A binder for this site on the UPF0398 protein Lm4b_01906, from Listeria monocytogenes serotype 4b, has to cover aromatic and aliphatic side chains that lie among glutamates, aspartate and lysines. The chemical problem is to bury nonpolar surface without leaving the neighbouring charges deprived of both water and partners.

Target sequence: MKSIAVTGYKNFELGIFKKDADEAVYIKETIKRHLLPLVEDGLEWVIISGQLGIELWAGDVVAELKADYPIKLAILEPFEKQSANWNEANQLWASEVLEKADYHAFITKRPYESPAQFAARDGFIIDNTDGALLVYDLEKEGSPKFFYDRAIQAKEQSNYYIDCIDFYALQEVVEDMNQTF

Starting nanobody (VHH): EVQLVESGGGLVQPGGSLRLSCAASGFTSWFLAMYWVRQAPGKGLEWVATITELFGKKYYVDSVKGRFTISRDNAKKSLYLQMNSLRAEDTAVYYCARPPESDADSDDFFDRFLYRGQGTLVTVSS

Co-folded model of the target and the binder:
């Protein structure tokens, strides 16, 4: 596998407002644990769309991994000015992750006009990656549902790889990191 | 169609207590994070409290810490706000809110509390 999309919940879906909240440590560690085996097996590209929450945390994880691995980050935004109306801290977070990207493009080269631009992004990303890593629990529906449903169709039609990190997996990492010897 | 319905508001004296409830009808999805927000007369929306499913955290705006308690009953798909030691500045319409379900929804760009009920009025006055 040479390329993987990473997506998941937005931070406010999880009730997390700061990128450096305590919860973010466990989320980033879990993403890292799922990416590392793939990187060691030849993963070259992580693709995100730059949305708030899991995707920006994944961008931070990829940036950290670059110190030891030849992994690259691509940011494929659905439209121009995606972060323009986000609060100041979140705009800064997005810009910091963008500074670390090896490739940046817009799937539609215009500002937001309709939900069709998100669908175009999802279709393009799935068509141009070998698989997806999602932070998404099927029993706790949220914004990742739309990407997930489309990715499952691709898996049924091809060898598209899918890995879902649910709340149980996140809790296991919490317990592992807090283990007393 | 998902609907959020707030109840339990009313007129109360300063120092009094109220318990607000929020019920989801037509809602088949699991609640991830849920919110109480309020709007005082002539003011914008103010975040009051958050409860999360991931890691079970509760958060409050500083002005209500120690006085308000957010809770949820997952079996009943219900959210609660216990309000104690009420003050005149707590007078507002109170709403429960949930995050948007889809990033195809443009609401992320303007107002993260767009998905809220009709609210319940709390009036704190002598």

All structures and binding outcomes here are predictions, with no affinity measurements behind them. Residues are numbered sequentially along each chain. Each step modified the reference, meaning the best design up to that point.

## Step 1: CDR phenylalanines

F31G, F55L and F109V together gave a better predicted binder, which became the reference. In CDR2, Leu55 kept the phenylalanine's contacts with target Glu23 and Val174 and exchanged Leu170 for Tyr26. Neither Phe31 nor Phe109 had engaged the target consistently, whereas Gly31 in CDR1 grazed target Lys140 and Val109 in CDR3 lay against target Phe12 and Phe17. Removing bulk may have let the loops settle, though no single substitution could be credited.

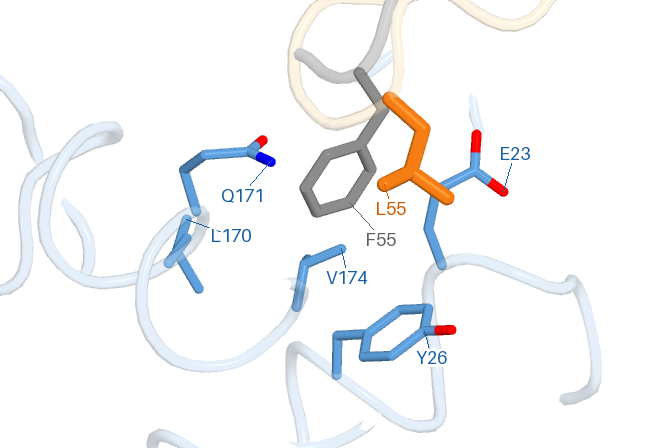
F55L near target Glu23, Tyr26 and Val174, with the old side chain gray, the new one orange and target residues blue. In every panel, a dashed line is a polar contact in that particular model; the discussion ignores those that don't recur across predictions.

## Step 2: Positions 32 and 109

With L32G and V109D, predicted affinity decreased, and both were dropped. Leu32 in CDR1 had rested on target Tyr9 and Lys140, while glycine only brushed Glu13 and Lys140. Binder Asp109 lost the valine's contacts with target Phe12 and Phe17. Either loss of nonpolar packing could explain the decline.

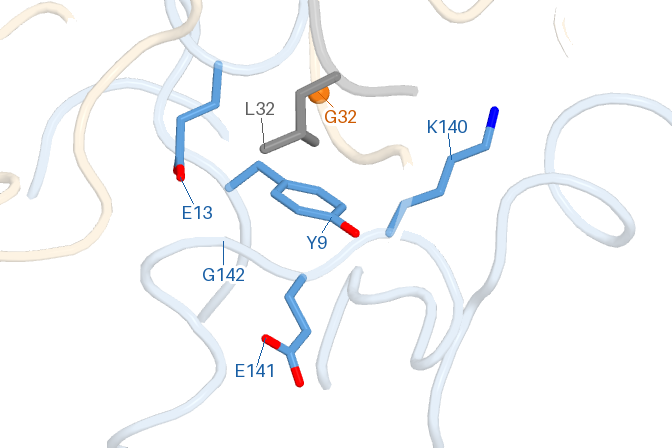
L32G beside target Tyr9, Glu13 and Lys140.

## Step 3: Positions 55 and 107

The design with L55H and D107A came out far behind in the prediction and was discarded. Binder His55 retained target Val174 but lost Glu23 and Tyr26, suggesting that a polar ring suited this patch poorly. In CDR3, Asp107 had contacted target Leu52 and Trp86, whereas alanine scarcely reached Phe12. The binder also shifted, making the cause hard to isolate.

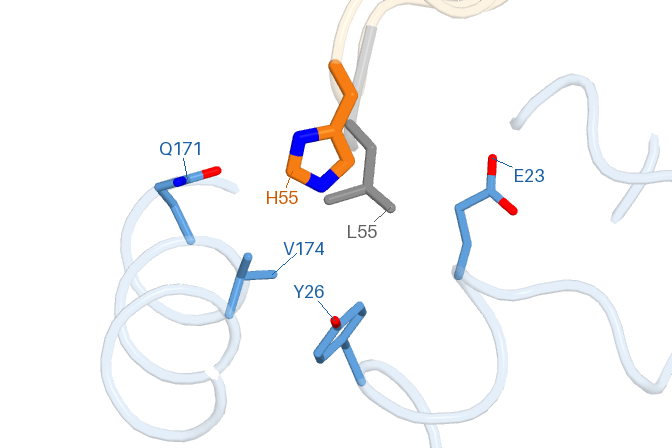
L55H among target Glu23, Tyr26 and Val174.

## Step 4: Position 29

S29K left predicted affinity about the same and was not kept. In CDR1, Ser29 had hydrogen-bonded to the backbone of target Glu141. Lysine instead formed a salt bridge with that residue and a hydrogen bond to the backbone of target Leu138, apparently an even trade of polar interactions.

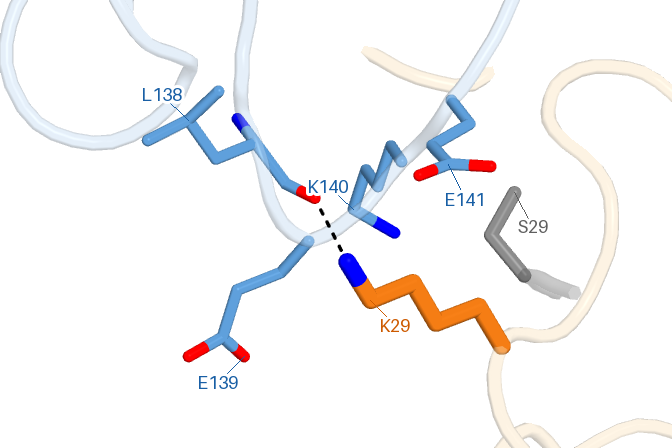
S29K alongside target Leu138, Glu139 and Glu141.

## Step 5: Along CDR2

T52S, L55G and K57R produced a far poorer predicted binder, so the reference stood. Binder Thr52 had hydrogen-bonded to target Glu23, Leu55 had covered target Tyr26 and Val174, and Lys57 had paired with target Asp22. The variant could not be placed reliably, leaving its contacts unknown. Glycine plausibly removed packing and loosened the loop, but the other substitutions may have contributed.

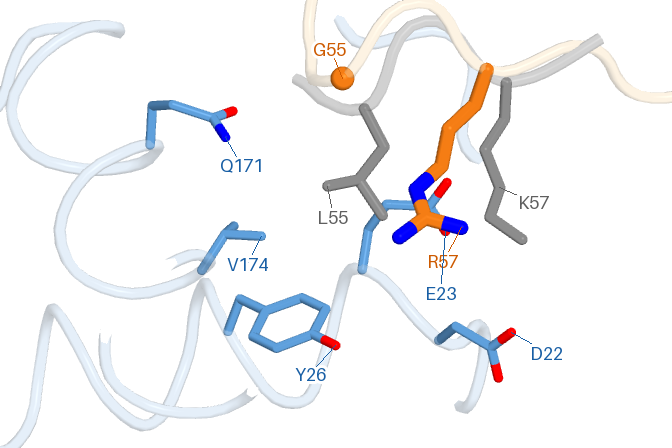
K57R and L55G with target Asp22, Glu23, Tyr26 and Val174.

## Step 6: Position 103

D103E came out level in the prediction and was not adopted. The longer CDR3 side chain kept the salt bridge to target Arg121 and the contact with Phe146, and also reached Phe118. It approached target Asp122 as well, where repulsion may have offset the added packing.

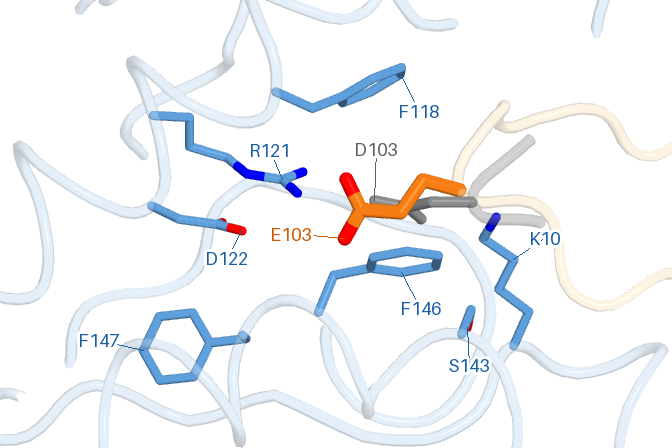
D103E near target Phe118, Arg121, Asp122 and Phe146.

## Step 7: Positions 52 and 105

Combining T52S with D105G made little difference to predicted affinity, and neither was retained. Binder Ser52 preserved the hydrogen bond to target Glu23 but lost contact with Gly15, suggesting that the hydroxyl mattered more than threonine's methyl group. In a shifted pose, CDR3 position 105 traded packing against target Phe118 for a backbone hydrogen bond to Arg121.

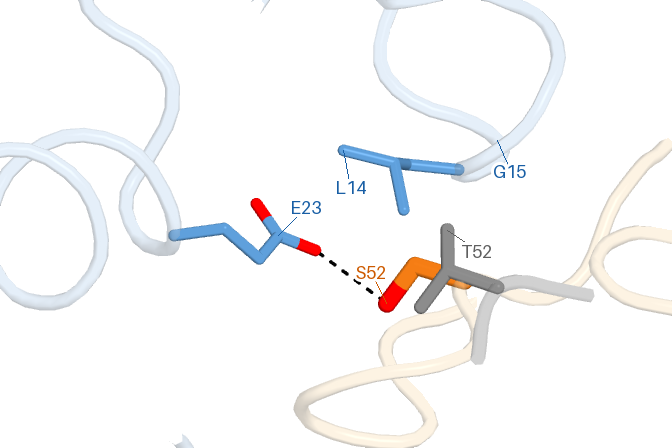
T52S beside target Leu14, Gly15 and Glu23.

## Step 8: Positions 29 and 103

S29L with D103E was predicted to destabilize the complex and was set aside. Binder Leu29 lost the serine's hold on the target loop from Glu139 to Glu141. Binder Glu103 again lay near target Asp122, now without the Arg121 salt bridge. Since D103E alone had been neutral, the likelier cause was leucine, whose side chain cannot hydrogen-bond as serine and lysine had.

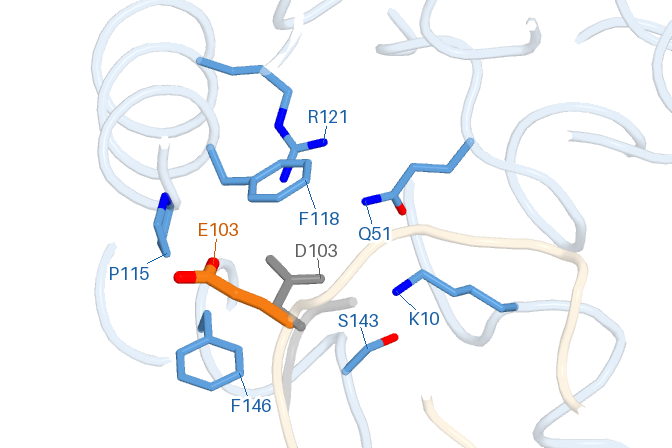
D103E with target Phe118, Arg121 and Phe146.

## Step 9: Position 107

D107T was neither a better nor a poorer predicted binder, and the reference was unchanged. Threonine contacted target Phe79, Tyr112 and Phe118 instead of Leu52 and Trp86. Any benefit may have been cancelled by the hydrogen bonds lost at binder Ser29 and Thr52.

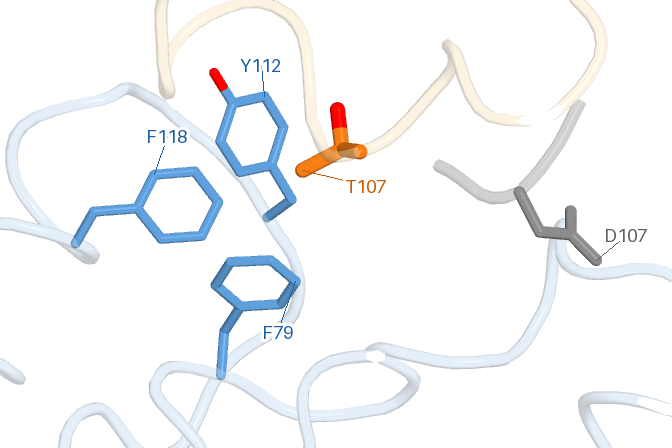
D107T near target Phe79, Tyr112 and Phe118, with the old binder laid onto the new pose.

## Step 10: Positions 57 and 109

K57N and V109I probably decreased predicted affinity and were not carried forward. Binder Asn57 replaced the salt bridge to target Asp22 with hydrogen bonds to Asp22 and Glu23, leaving those acids without the lysine's countercharge. Binder Ile109 lost steady contact with target Phe12 and Phe17, perhaps because it fitted less well than the smaller valine.

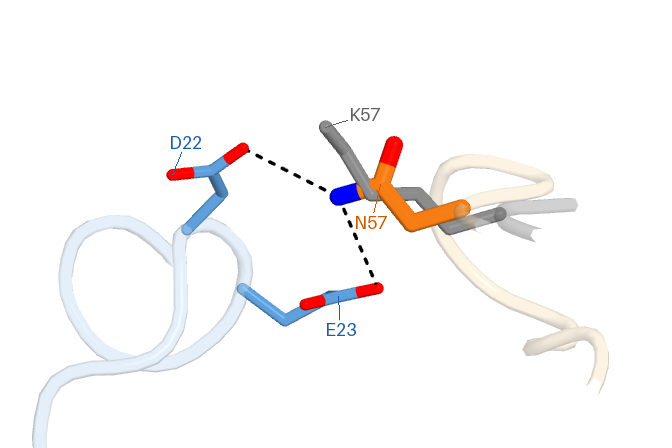
K57N opposite target Asp22 and Glu23.

## Step 11: Positions 53 and 104

E53A and A104S were predicted to stabilize the complex, and both entered the reference. In CDR2, Ala53 kept the contact with target Phe167 and added packing and a backbone-to-backbone hydrogen bond with Leu14. In CDR3, Ser104 simply maintained alanine's backbone hydrogen bond to target Lys10. Removing a carboxylate from nonpolar surroundings seemed the likelier explanation, although neither substitution was tested alone.

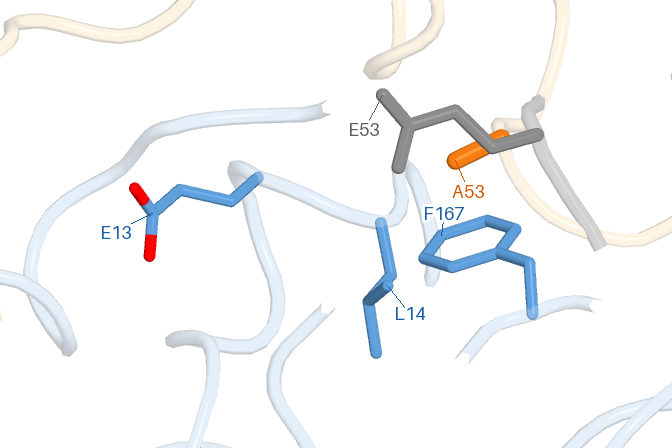
E53A beside target Glu13, Leu14 and Phe167.

## Step 12: Positions 101 and 113

Predicted affinity held roughly steady with E101P and F113L, which were not kept. Both CDR3 positions were peripheral: residue 101 only skimmed target Phe146 before and after, and residue 113 had no consistent partner in either form.

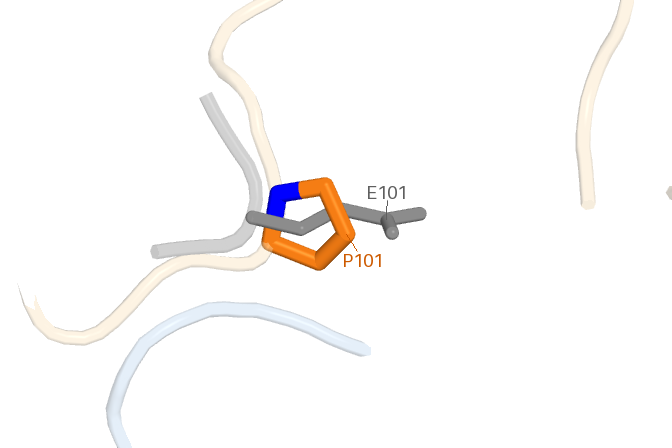
E101P, with no target residue close enough to be drawn.

## Step 13: Position 107 again

D107Y came out slightly ahead in the prediction and joined the reference. The aspartate had lain against target Trp86, while tyrosine made only glancing contact with Phe79, Gln82 and Tyr112. Nearby, binder Ser106 gained contact with target Phe12, and binder Ser104 lost its hydrogen bond to target Lys10. These exchanges did not clearly explain the small gain.

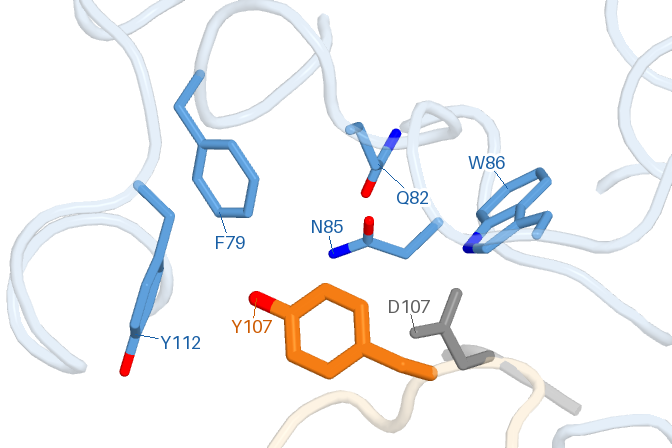
D107Y among target Phe79, Gln82, Trp86 and Tyr112.

## Step 14: Positions 57 and 103

Pairing K57N with D103E gave a poorer predicted binder, which was rejected. Binder Asp103 had no steady partner in this reference, whereas Glu103 formed salt bridges with target Lys10 and Arg121, albeit close to Asp122. Binder Asn57 hydrogen-bonded to target Glu23 but gave up the Asp22 salt bridge. Together with step 10, this suggested that the lysine's charge was useful, although K57N was never isolated.

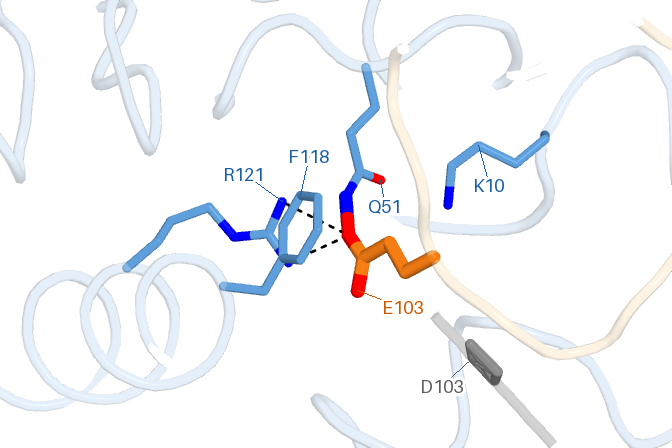
D103E near target Lys10, Gln51, Phe118 and Arg121, with the old binder laid onto the new pose.

## Step 15: Position 113

F113L alone left predicted affinity essentially unchanged and was not adopted. The phenylalanine had made no lasting contact, and leucine only grazed target Phe12 in a shifted pose, consistent with a minor role for this position.

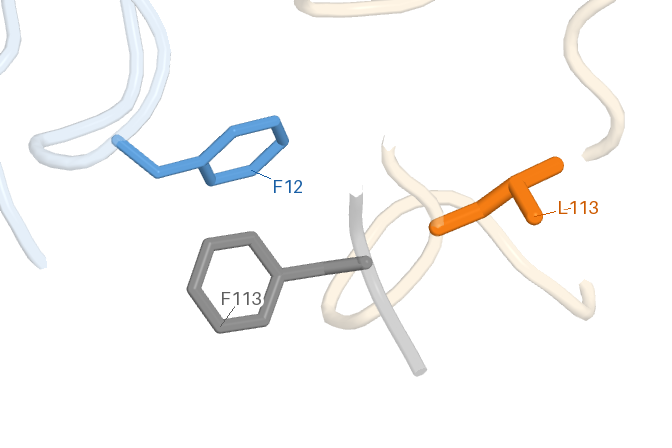
F113L near target Phe12.

## What the predictions favor

The best design came from step 13 and carried F31G, E53A, F55L, A104S, D107Y and F109V. It was a far better predicted binder than the start, with a confidently modelled interface.

Final sequence: EVQLVESGGGLVQPGGSLRLSCAASGFTSWGLAMYWVRQAPGKGLEWVATITALLGKKYYVDSVKGRFTISRDNAKKSLYLQMNSLRAEDTAVYYCARPPESDSDSYDVFDRFLYRGQGTLVTVSS

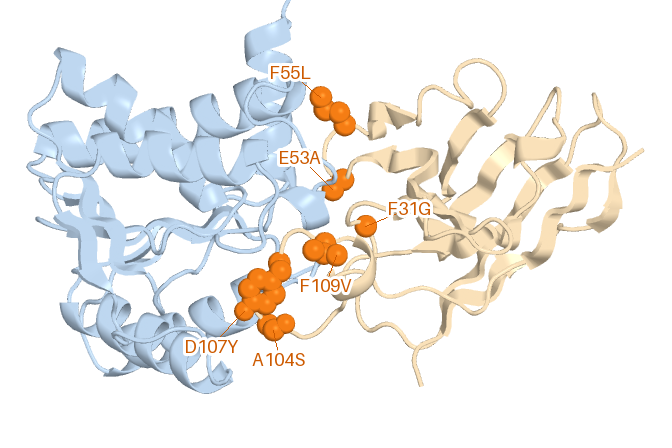
The final complex, with the target pale blue, the binder pale orange and side chains that differ from the start as orange spheres.

CDR1 and CDR2 carried most of the final interface. The predictions favor compact nonpolar side chains there: Leu32 against target Tyr9 and Lys140, Ala53 against target Leu14 and Phe167, Leu54 against target Leu170, and Leu55 against target Tyr26 and Val174. Binder Ala33 and Tyr35 hydrogen-bonded to the target backbone but, like Leu54, were never varied.

Around this packing, the predictions favor a hydrogen-bond donor at binder position 29 for the target's Glu141 loop, a hydroxyl at 52 for target Glu23, and lysine at 57 for target Asp22. CDR3 was more tolerant, with a slight preference for tyrosine at 107.

The changes to avoid, mostly inferred from combined substitutions, are glycine at binder positions 32 or 55, histidine at 55, leucine at 29, asparagine at 57, and acidic side chains at 53 or 109, where they would face nonpolar target surface.